Fitting an antibody to a helical patch on a DUF2336 protein

This site poses a problem of mixed chemistry. On a mostly helical surface, leucines and isoleucines lie close to asparagines, acids and a lysine. A binder has to cover the greasy side chains without burying the polar ones where they have no partner. The target is a bacterial DUF2336 domain-containing protein, and the binder is an antibody Fv.

Target: MQNDNSDITRSLFQNIQAMNVSEKLDLARKAGKEARSILMRDTNRLVQLAVIASPKITESEVLMIAGNRQINDEVLRHISTNREWMKNYQIKLALVNNPKTPLSIALKQVPYLKQRDLSLLAKSKAVPRPITILANQRMKEIRK

Starting design: VH: QVQLVQSGAEVKKPGSSVKVSCKASGYILKLHILHWVRQAPGQGLEWIGYIYAVFKLTEYNQKFKDKATITADESTNTAYMELSSLRSEDTAVYYCARLLSSKSYWGQGTLVTVSS VL: DIQMTQSPSTLSASVGDRVTITCSASSSRNHLHWYQQKPGKAPKLLIYTASKLQSGVPARFSGSGSGTEFTLTISSLQPDDFATYYCHQNRNLGYTFGQGTKVEVK

In silico complex, binder last:
């Protein structure tokens, strides 16, 4: 059964999706986390870039974006250039497990992964083969 | 169908304040940006500000930042604009409007006359 | 922050004339709209996104331009077209109107 909150949320998403790109960019800069969450689902790369570049973006939002397999790879590249975010282990791990992450960026993170996460990564069918190969090589190095 | 119905004309003395209402029907007001625009006699349209109530977001034209306060009441689906420290040059028709890229909906306007 | 300047401020014309109104923006990348307003009435949307006609607007109205320079054209002025015309931008959530162009009987 539908309720008023579910209908309101669906209507809000549709209303924001109908905005022009410039309005969406402005909303991304000015509004809070709820609006950014909706805007991140937009397929336009400029809108996604505005969300990640927002001066109000939080690290928890960055983590969610890093794990989003529908996100534009330019956004994932942007995350990888931020020193403070890249200190966060969970963000590194999310980027490596994301098939949209540019290969060179994902490969750079593999050596820093913990043994359990390397093991899971080595068996992953979701990431490119060079990543699983490097994960296996790193696992062999750690065994001693 | 979308409708915006504004409160009636007001005659005010300088230094007083006025609160104009804009009741929305046919849509949920808080889910859309609502603008306020004024037009002094014989003059053009001036944008005053907007409210995007669901996000608690308001913005004002710099000219009106210390003059206008825009609010909304979700329970009555009604927006308000309060004008403070009224002066004769604030005499104008005040409109609320829902301005979309491909559609616009305007209230009928509220004449505020400021005279001594 | 975006300033919109219309030209001319007043235009005298006769029925059948081709009328052209221009709008200049102080910065680029505007999503510009055109409104018509008659005395005592709220503005009516004519053209959105520079060149798209609103439903029910006669084909004699057209819009063009991009960036910072935009035009509204009435190909053959009709009696119903004597009105004031405003350009309006919504590049941001905040809005800016041009000062208006009054089209009046010659």
């Amino acid at each position: 059964m539908q309720n008023d909150n579910s209908d309101i949320t669906r209507s809000l998403f549709q209303n924001i999706q109908a905005m022009n790109v410039s309005e969406k960019l402005d909303l991304a800069r000015k509004a809070g986390k709820e609006a950014r969450s909706i805007l991140m689902r937009d397929t336009n790369r400029l809108v996604q870039l505005a969300v990640i570049a927002s001066p109000k973006i939080t690290e928890s939002e960055v983590l969610m974006i890093a794990g989003n397999r529908q996100i534009n790879d330019e956004v994932l590249r942007h995350i990888s250039t931020n020193r403070e975010w890249m200190k966060n282990y969970q963000i590194k791990l999310a980027l490596v497990n994301n098939p949209k992450t540019p290969l060179s960026i994902a490969l750079k993170q593999v050596p820093y992964l913990k043994q359990r996460d390397l093991s899971l990564l080595a068996k992953s069918k979701a990431v490119p083969r060079p990543i699983t190969i490097l994960a296996n090589q790193r696992m062999k190095e750690i065994r001693k | 169908q979308v409708q915006l119905v504004q409160s009636g004309a007001e005659v005010k003395k300088p230094g007083s304040s006025v609160k104009v209402s804009c009741k929305a029907s046919g849509y949920i007001l808080k889910l859309h940006i609502l603008h306020w625009v004024r037009q002094a006699p014989g003059q053009g349209l001036e944008w005053i500000g907007y409210i995007y109530a669901v996000f608690k977001l308001t913005e004002y034209n710099q000219k009106f930042k210390d003059k206008a306060t825009i609010t909304a009441d979700e329970s009555t689906n009604t927006a308000y604009m309060e004008l403070s420290s009224l002066r004769s040059e604030d005499t104008a028709v005040y409109y609320c409007a829902r301005l979309l890229s491909s559609k616009s909906y305007w209230g009928q306007g509220t004449l505020v006359t400021v005279s001594s | 922050d975006i300033q919109m300047t219309q030209s001319p401020s007043t235009l005298s014309a006769s029925v059948g004339d081709r009328v052209t109104i221009t709008c200049s923006a102080s910065s680029s990348r505007n999503h510009l709209h055109w409104y018509q307003q008659k005395p005592g009435k709220a503005p009516k949307l004519l053209i959105y996104t520079a060149s798209k006609l609103q439903s029910g607007v006669p084909a004699r109205f057209s819009g063009s331009g991009s960036g910072t320079e935009f035009t509204l054209t009435i190909s053959s002025l009709q009696p119903d077209d004597f009105a004031t015309y405003y350009c309006h931008q919504n590049r941001n959530l905040g809005y800016t109107f041009g000062q208006g162009t009054k089209v009046e009987v010659k």

All structures here are models, and every verdict on binding is a prediction computed from them, not a measurement. Antibody residues are marked HC (heavy chain) or LC (light chain) and numbered sequentially along each chain; unmarked residues are the target's. Each mutant is built on the current lead and compared with it, beginning with the starting design.

1. Q: Say we engineer HC K30R and HC L57H into the binder. Predicted gain, loss, or no real change? A: Loss. HC K30, in CDR-H1, only grazes I8, while HC L57, in CDR-H2, rests against the target's K30. The mutant cannot be placed reliably, so its contacts are unknown. Histidine may suit the lysine's hydrocarbon stem less well than leucine does, but either mutation could be responsible.

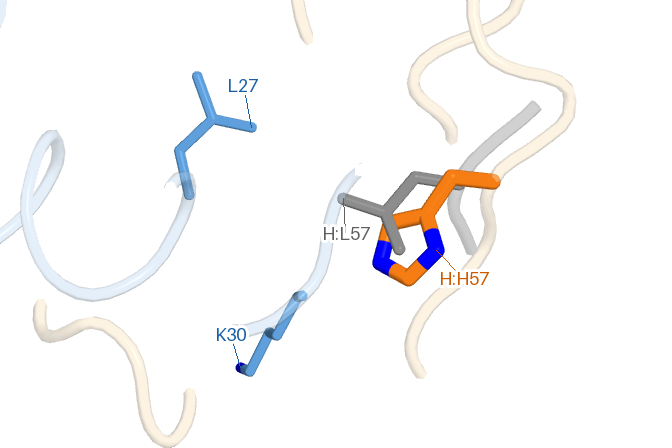
HC L57H near target L27 and K30, overlaid on the earlier pose, with the old side chain gray, the new one orange and target residues blue. The close-ups each come from a single predicted structure, whose polar contacts are dashed; the text counts only contacts that most of the models share.

2. Q: Is the LC N90L, LC N92Y mutant predicted to outperform the current lead? A: No, it underperforms. Both positions are in CDR-L3, where LC N90 hydrogen-bonds to E23 and LC N92 lies against D26. No dependable pose emerges. Leucine cannot supply that side-chain hydrogen bond, and tyrosine may crowd the aspartate.

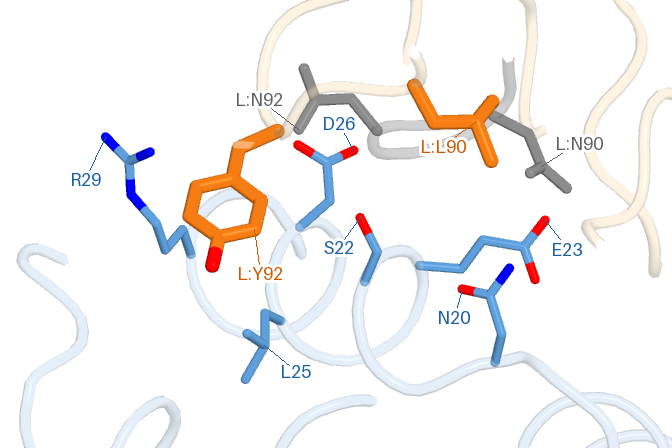
LC N90L and LC N92Y beside target N20, S22, E23 and D26.

3. Q: Is the HC F55L, LC L93N mutant a weaker or stronger partner in the model? A: Far weaker, it appears. HC F55 reaches from CDR-H2 to L12, I16, L27, E34 and A35. LC L93 covers E23, D26 and L27, and makes a backbone hydrogen bond to D26. The mutant's placement is uncertain, but shrinking one side chain and making the other polar plausibly uncovers the hydrophobic patch.

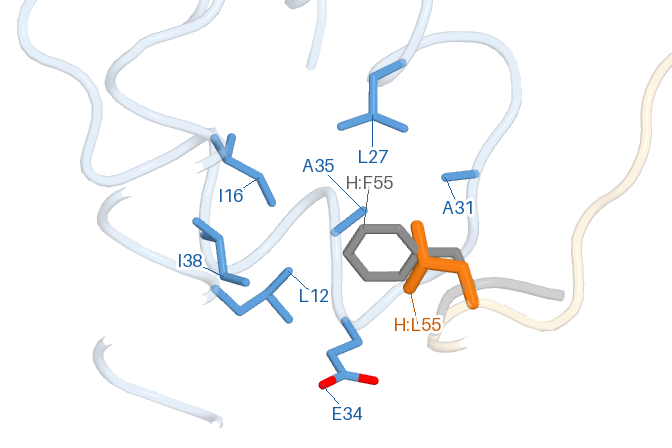
HC F55L, overlaid on the earlier pose, among target L12, I16, L27, E34 and A35.

4. Q: What consequence do HC Y50R and LC R91L have? A: Predicted binding becomes weaker. HC Y50, in CDR-H2, just brushes K30, and LC R91, in CDR-L3, hardly reaches S22 and E23. Such light contacts explain little, and the mutant has no trustworthy pose. A new arginine near the target's lysine might be repelled.

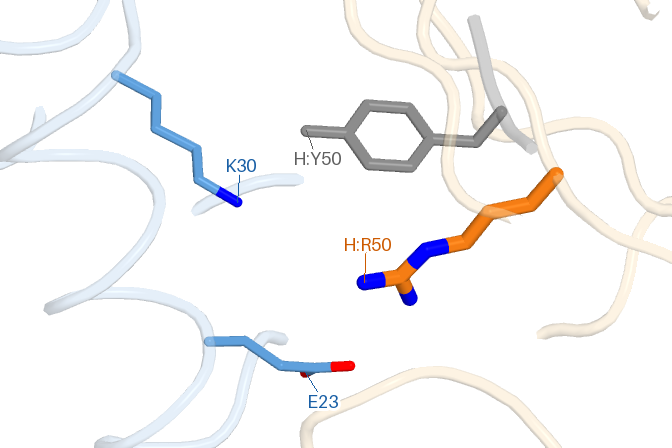
HC Y50R with target E23 and K30.

5. Q: Suppose we introduce HC Y52F and LC N92S. Gain, loss, or no real change? A: A large predicted gain, making this the current lead. In CDR-H2, HC Y52 lies against M19 and L27, whereas HC F52 meets L12 and L27. LC S92 keeps the contact with D26, and LC H31 loses a hydrogen bond to S22. Dropping the hydroxyl may let the ring settle among the leucines, though the smaller serine could matter as much.

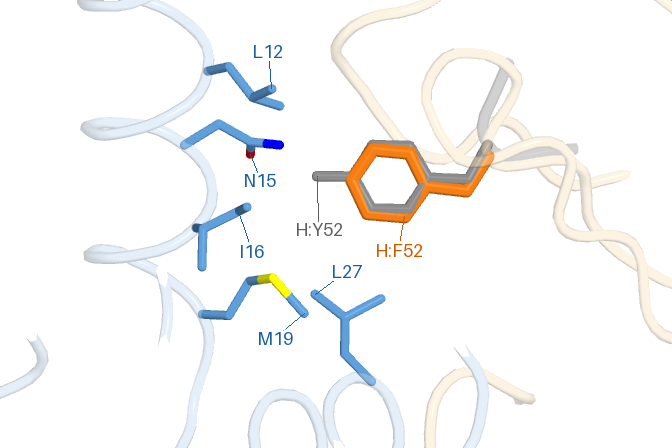
HC Y52F among target L12, I16, M19 and L27.

6. Q: Does the HC I28T, LC S92N mutant outperform the current lead? A: No, it is predicted to do far worse. HC I28, in CDR-H1, skims I8, and LC S92 sits against D26. The model cannot settle on a pose. Restoring asparagine may undo part of the previous gain, but threonine also removes hydrophobic surface near I8, so the cause stays open.

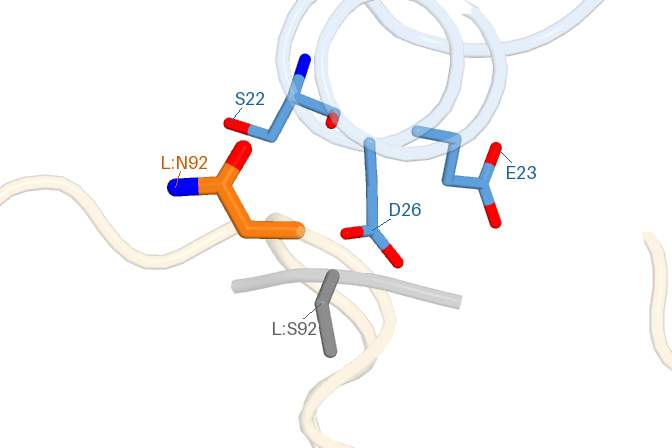
LC S92N, overlaid on the earlier pose, near target S22, E23 and D26.

7. Q: Is the HC L31F, LC H31E mutant a weaker or stronger partner? A: Much weaker, the model suggests. HC L31, in CDR-H1, contacts I8 and L12 and makes a backbone hydrogen bond to N15. LC H31, in CDR-L1, touches N20. With no reliable pose we can only infer: phenylalanine may be too bulky against the helix, and glutamate adds negative charge near an already acidic stretch.

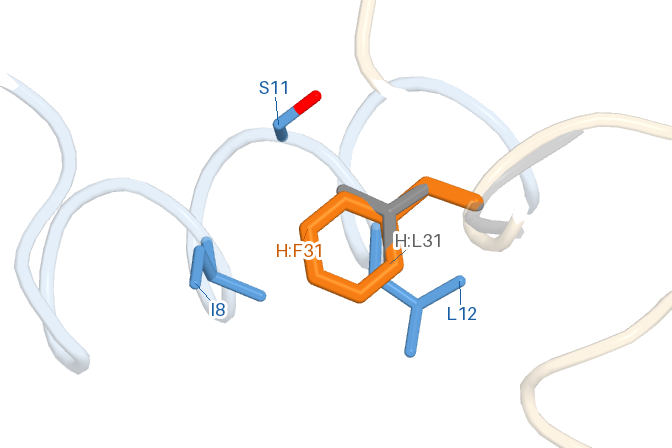
HC L31F, overlaid on the earlier pose, beside target I8, S11 and L12.

8. Q: What do HC E59W and LC N90K do to binding? A: It is predicted to become far weaker. HC E59, in CDR-H2, forms a salt bridge with K30, despite lying near the like-charged D26. LC N90 is the starting design's hydrogen-bond partner for E23. The new contacts cannot be read with confidence. Tryptophan forfeits the salt bridge, and lysine, though opposite in charge to E23, may be too long to stand in for asparagine.

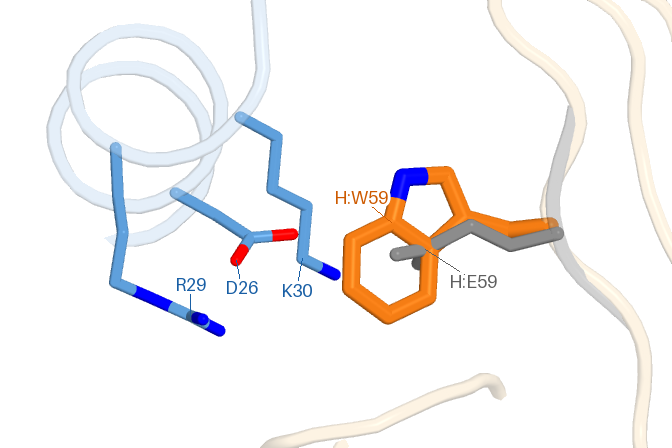
HC E59W, overlaid on the earlier pose, near target D26, R29 and K30.

9. Q: Say we make LC H31Y and LC Y95W. Gain, loss, or no real change? A: A predicted gain, and this mutant becomes the current lead. LC H31 touches only N20, while LC Y31 spans N20 and S22. In CDR-L3, LC Y95 by now only grazes E23, and LC W95 makes no lasting target contact. Elsewhere, HC L100 in CDR-H3 picks up A18 and M19, and HC F52 loses L12. The broader tyrosine ring may help, or tryptophan may act indirectly by repositioning the loops.

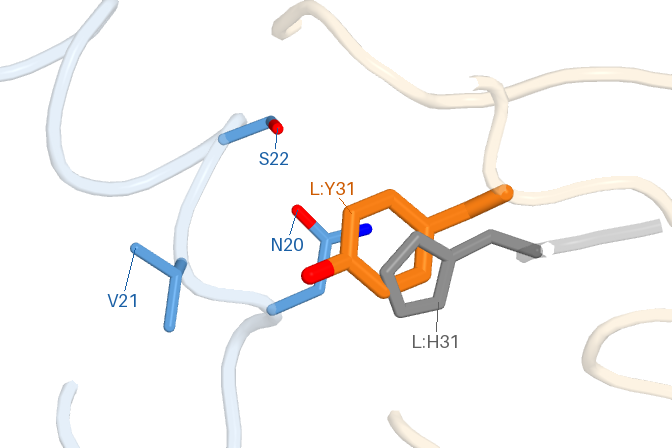
LC H31Y next to target N20, V21 and S22.

10. Q: Does the HC F52R, LC S92F mutant beat the current lead? A: No, its predicted binding is far poorer. HC F52 leans on L27 and LC S92 on D26, and the mutant yields no convincing pose. Arginine would bring a charge into hydrophobic surroundings. Phenylalanine, like the tyrosine of mutant 2, may be too large for LC position 92.

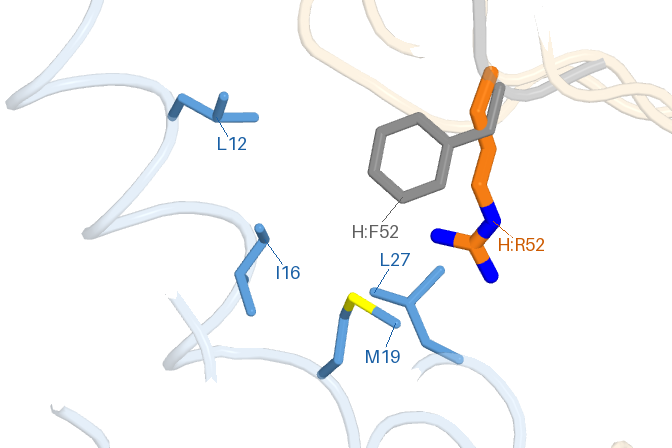
HC F52R, overlaid on the earlier pose, among target L12, I16, M19 and L27.

11. Q: Is the HC F55K, LC Y31S mutant a weaker or stronger partner? A: Far weaker, by prediction. In the current lead, HC F55 nestles among L12, I16, L27, E34, A35 and I38, and LC Y31 covers N20 and S22. The mutant's pose is unresolved. Lysine could in principle pair with E34, but burying its charge is probably costly, and serine offers little of tyrosine's surface.

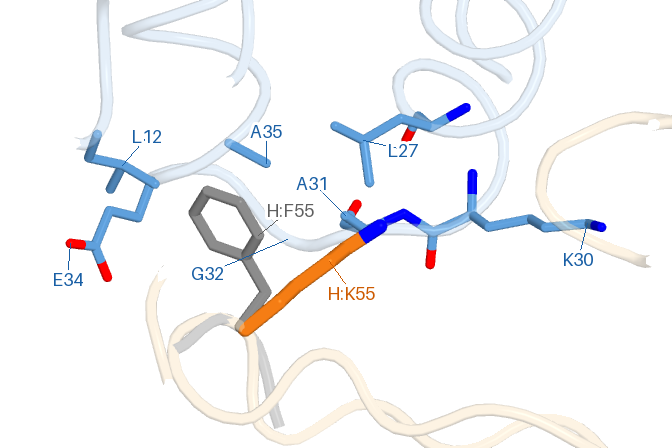
HC F55K, overlaid on the earlier pose, near target L12, L27, E34 and A35.

12. Q: What consequence do HC Y50V and HC L100P have? A: Modeled binding weakens. HC Y50 has a faint contact with K30, and HC L100 sits on A18 and M19; neither replacement stays in touch with the target. HC I33 gains M19 and HC F52 regains L12, but LC N90 loses a hydrogen bond to N20 and LC L93 slips off E23. Proline's short, rigid ring may both remove packing and reshape CDR-H3, although valine could contribute to the loss.

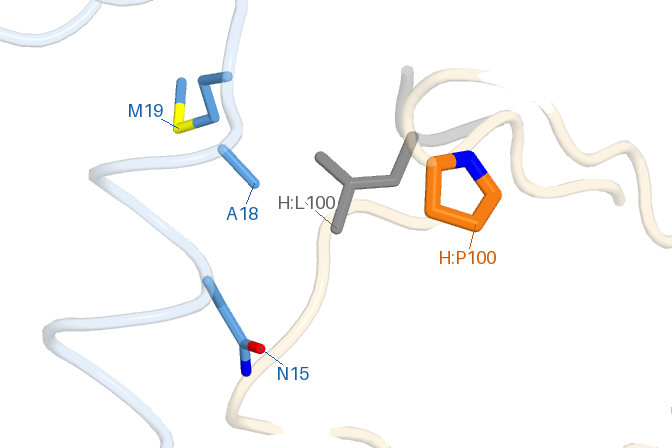
HC L100P beside target N15, A18 and M19.

13. Q: Suppose we build in HC L31I and LC R91S. Gain, loss, or no real change? A: A predicted gain, so the current lead changes again. HC L31 contacts I8 and L12, whereas HC I31 contacts S11 and L12 and restores the backbone hydrogen bond to N15. HC I28 takes over I8, and HC F52 returns to L12. LC R91 presses on S22, which LC S91 scarcely reaches. Isoleucine's branching may seat CDR-H1 better on the helix, though the two mutations are not tested apart.

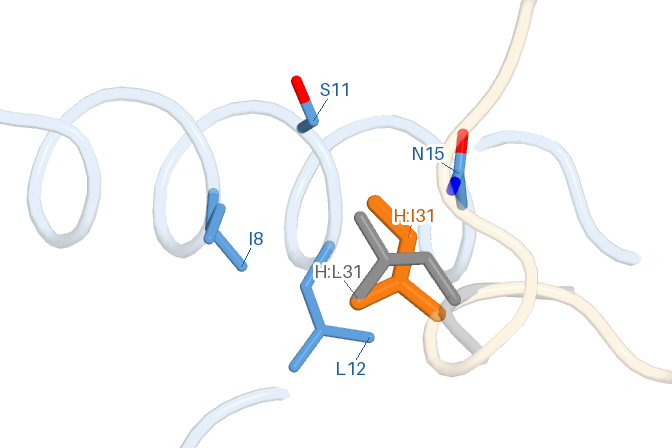
HC L31I alongside target I8, S11, L12 and N15.

14. Q: Is the LC Y31V, LC S92P mutant expected to outperform the current lead? A: No, it falls short. LC V31 keeps N20 but gives up tyrosine's contact with S22. LC S92 lightly touches S22, E23 and D26, while LC P92 fits against D26 alone. Reduced coverage of S22 may be the cost, or proline may constrain CDR-L3 unfavorably.

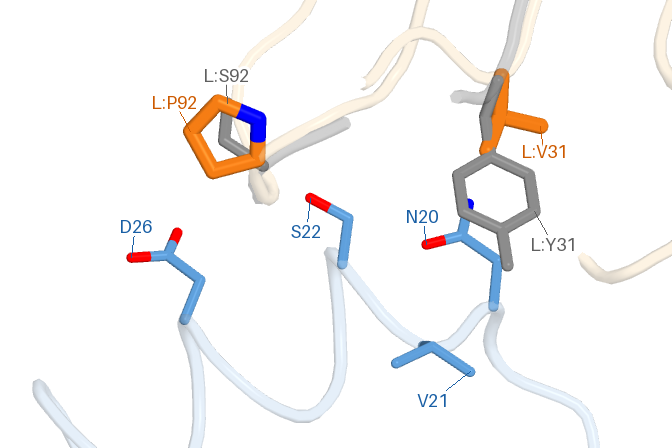
LC Y31V and LC S92P with target N20, S22 and D26.

The best design overall is mutant 13, which carries HC L31I and Y52F together with LC H31Y, R91S, N92S and Y95W. It is predicted to bind far better than the starting design, and its interface is modeled with confidence.

Final design: VH: QVQLVQSGAEVKKPGSSVKVSCKASGYILKIHILHWVRQAPGQGLEWIGYIFAVFKLTEYNQKFKDKATITADESTNTAYMELSSLRSEDTAVYYCARLLSSKSYWGQGTLVTVSS VL: DIQMTQSPSTLSASVGDRVTITCSASSSRNYLHWYQQKPGKAPKLLIYTASKLQSGVPARFSGSGSGTEFTLTISSLQPDDFATYYCHQNSSLGWTFGQGTKVEVK

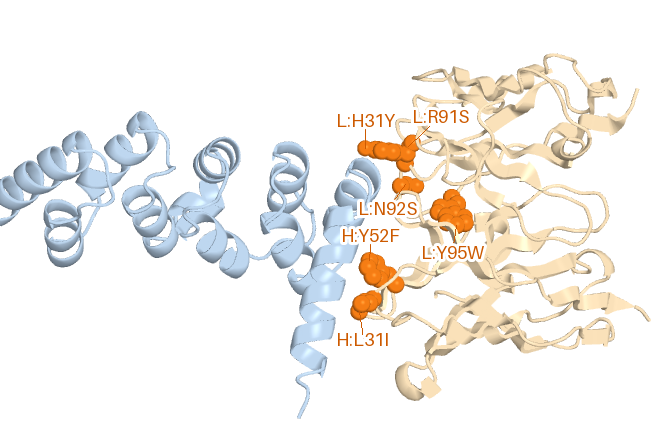
The final complex, with the target pale blue, the binder pale orange and side chains that differ from the start shown as orange spheres.

So what does this target want? Since mutations come in pairs, the preference at any one position is an inference. The predictions favor a hydrophobic heavy-chain center, with phenylalanines at HC 52 and HC 55 covering L12, I16, L27 and I38. Aliphatic side chains surround them: HC I28 on I8, HC I31 and HC V54 on L12, HC L57 on K30, and HC L100 on A18 and M19.

On the polar side, the favored design pairs HC H32 with N15, HC E59 with K30, and LC N90 with N20 and E23. It also has tyrosine at LC 31 across N20 and S22, leucine at LC 93 along E23, D26 and L27, and small serines at LC 91 and LC 92.

The predictions argue against positive charge at HC 52 or HC 55, aromatic bulk at HC 31 or LC 92, a small or acidic residue at LC 31, proline at HC 100 or LC 92, and giving up the polar partners of E23 and K30.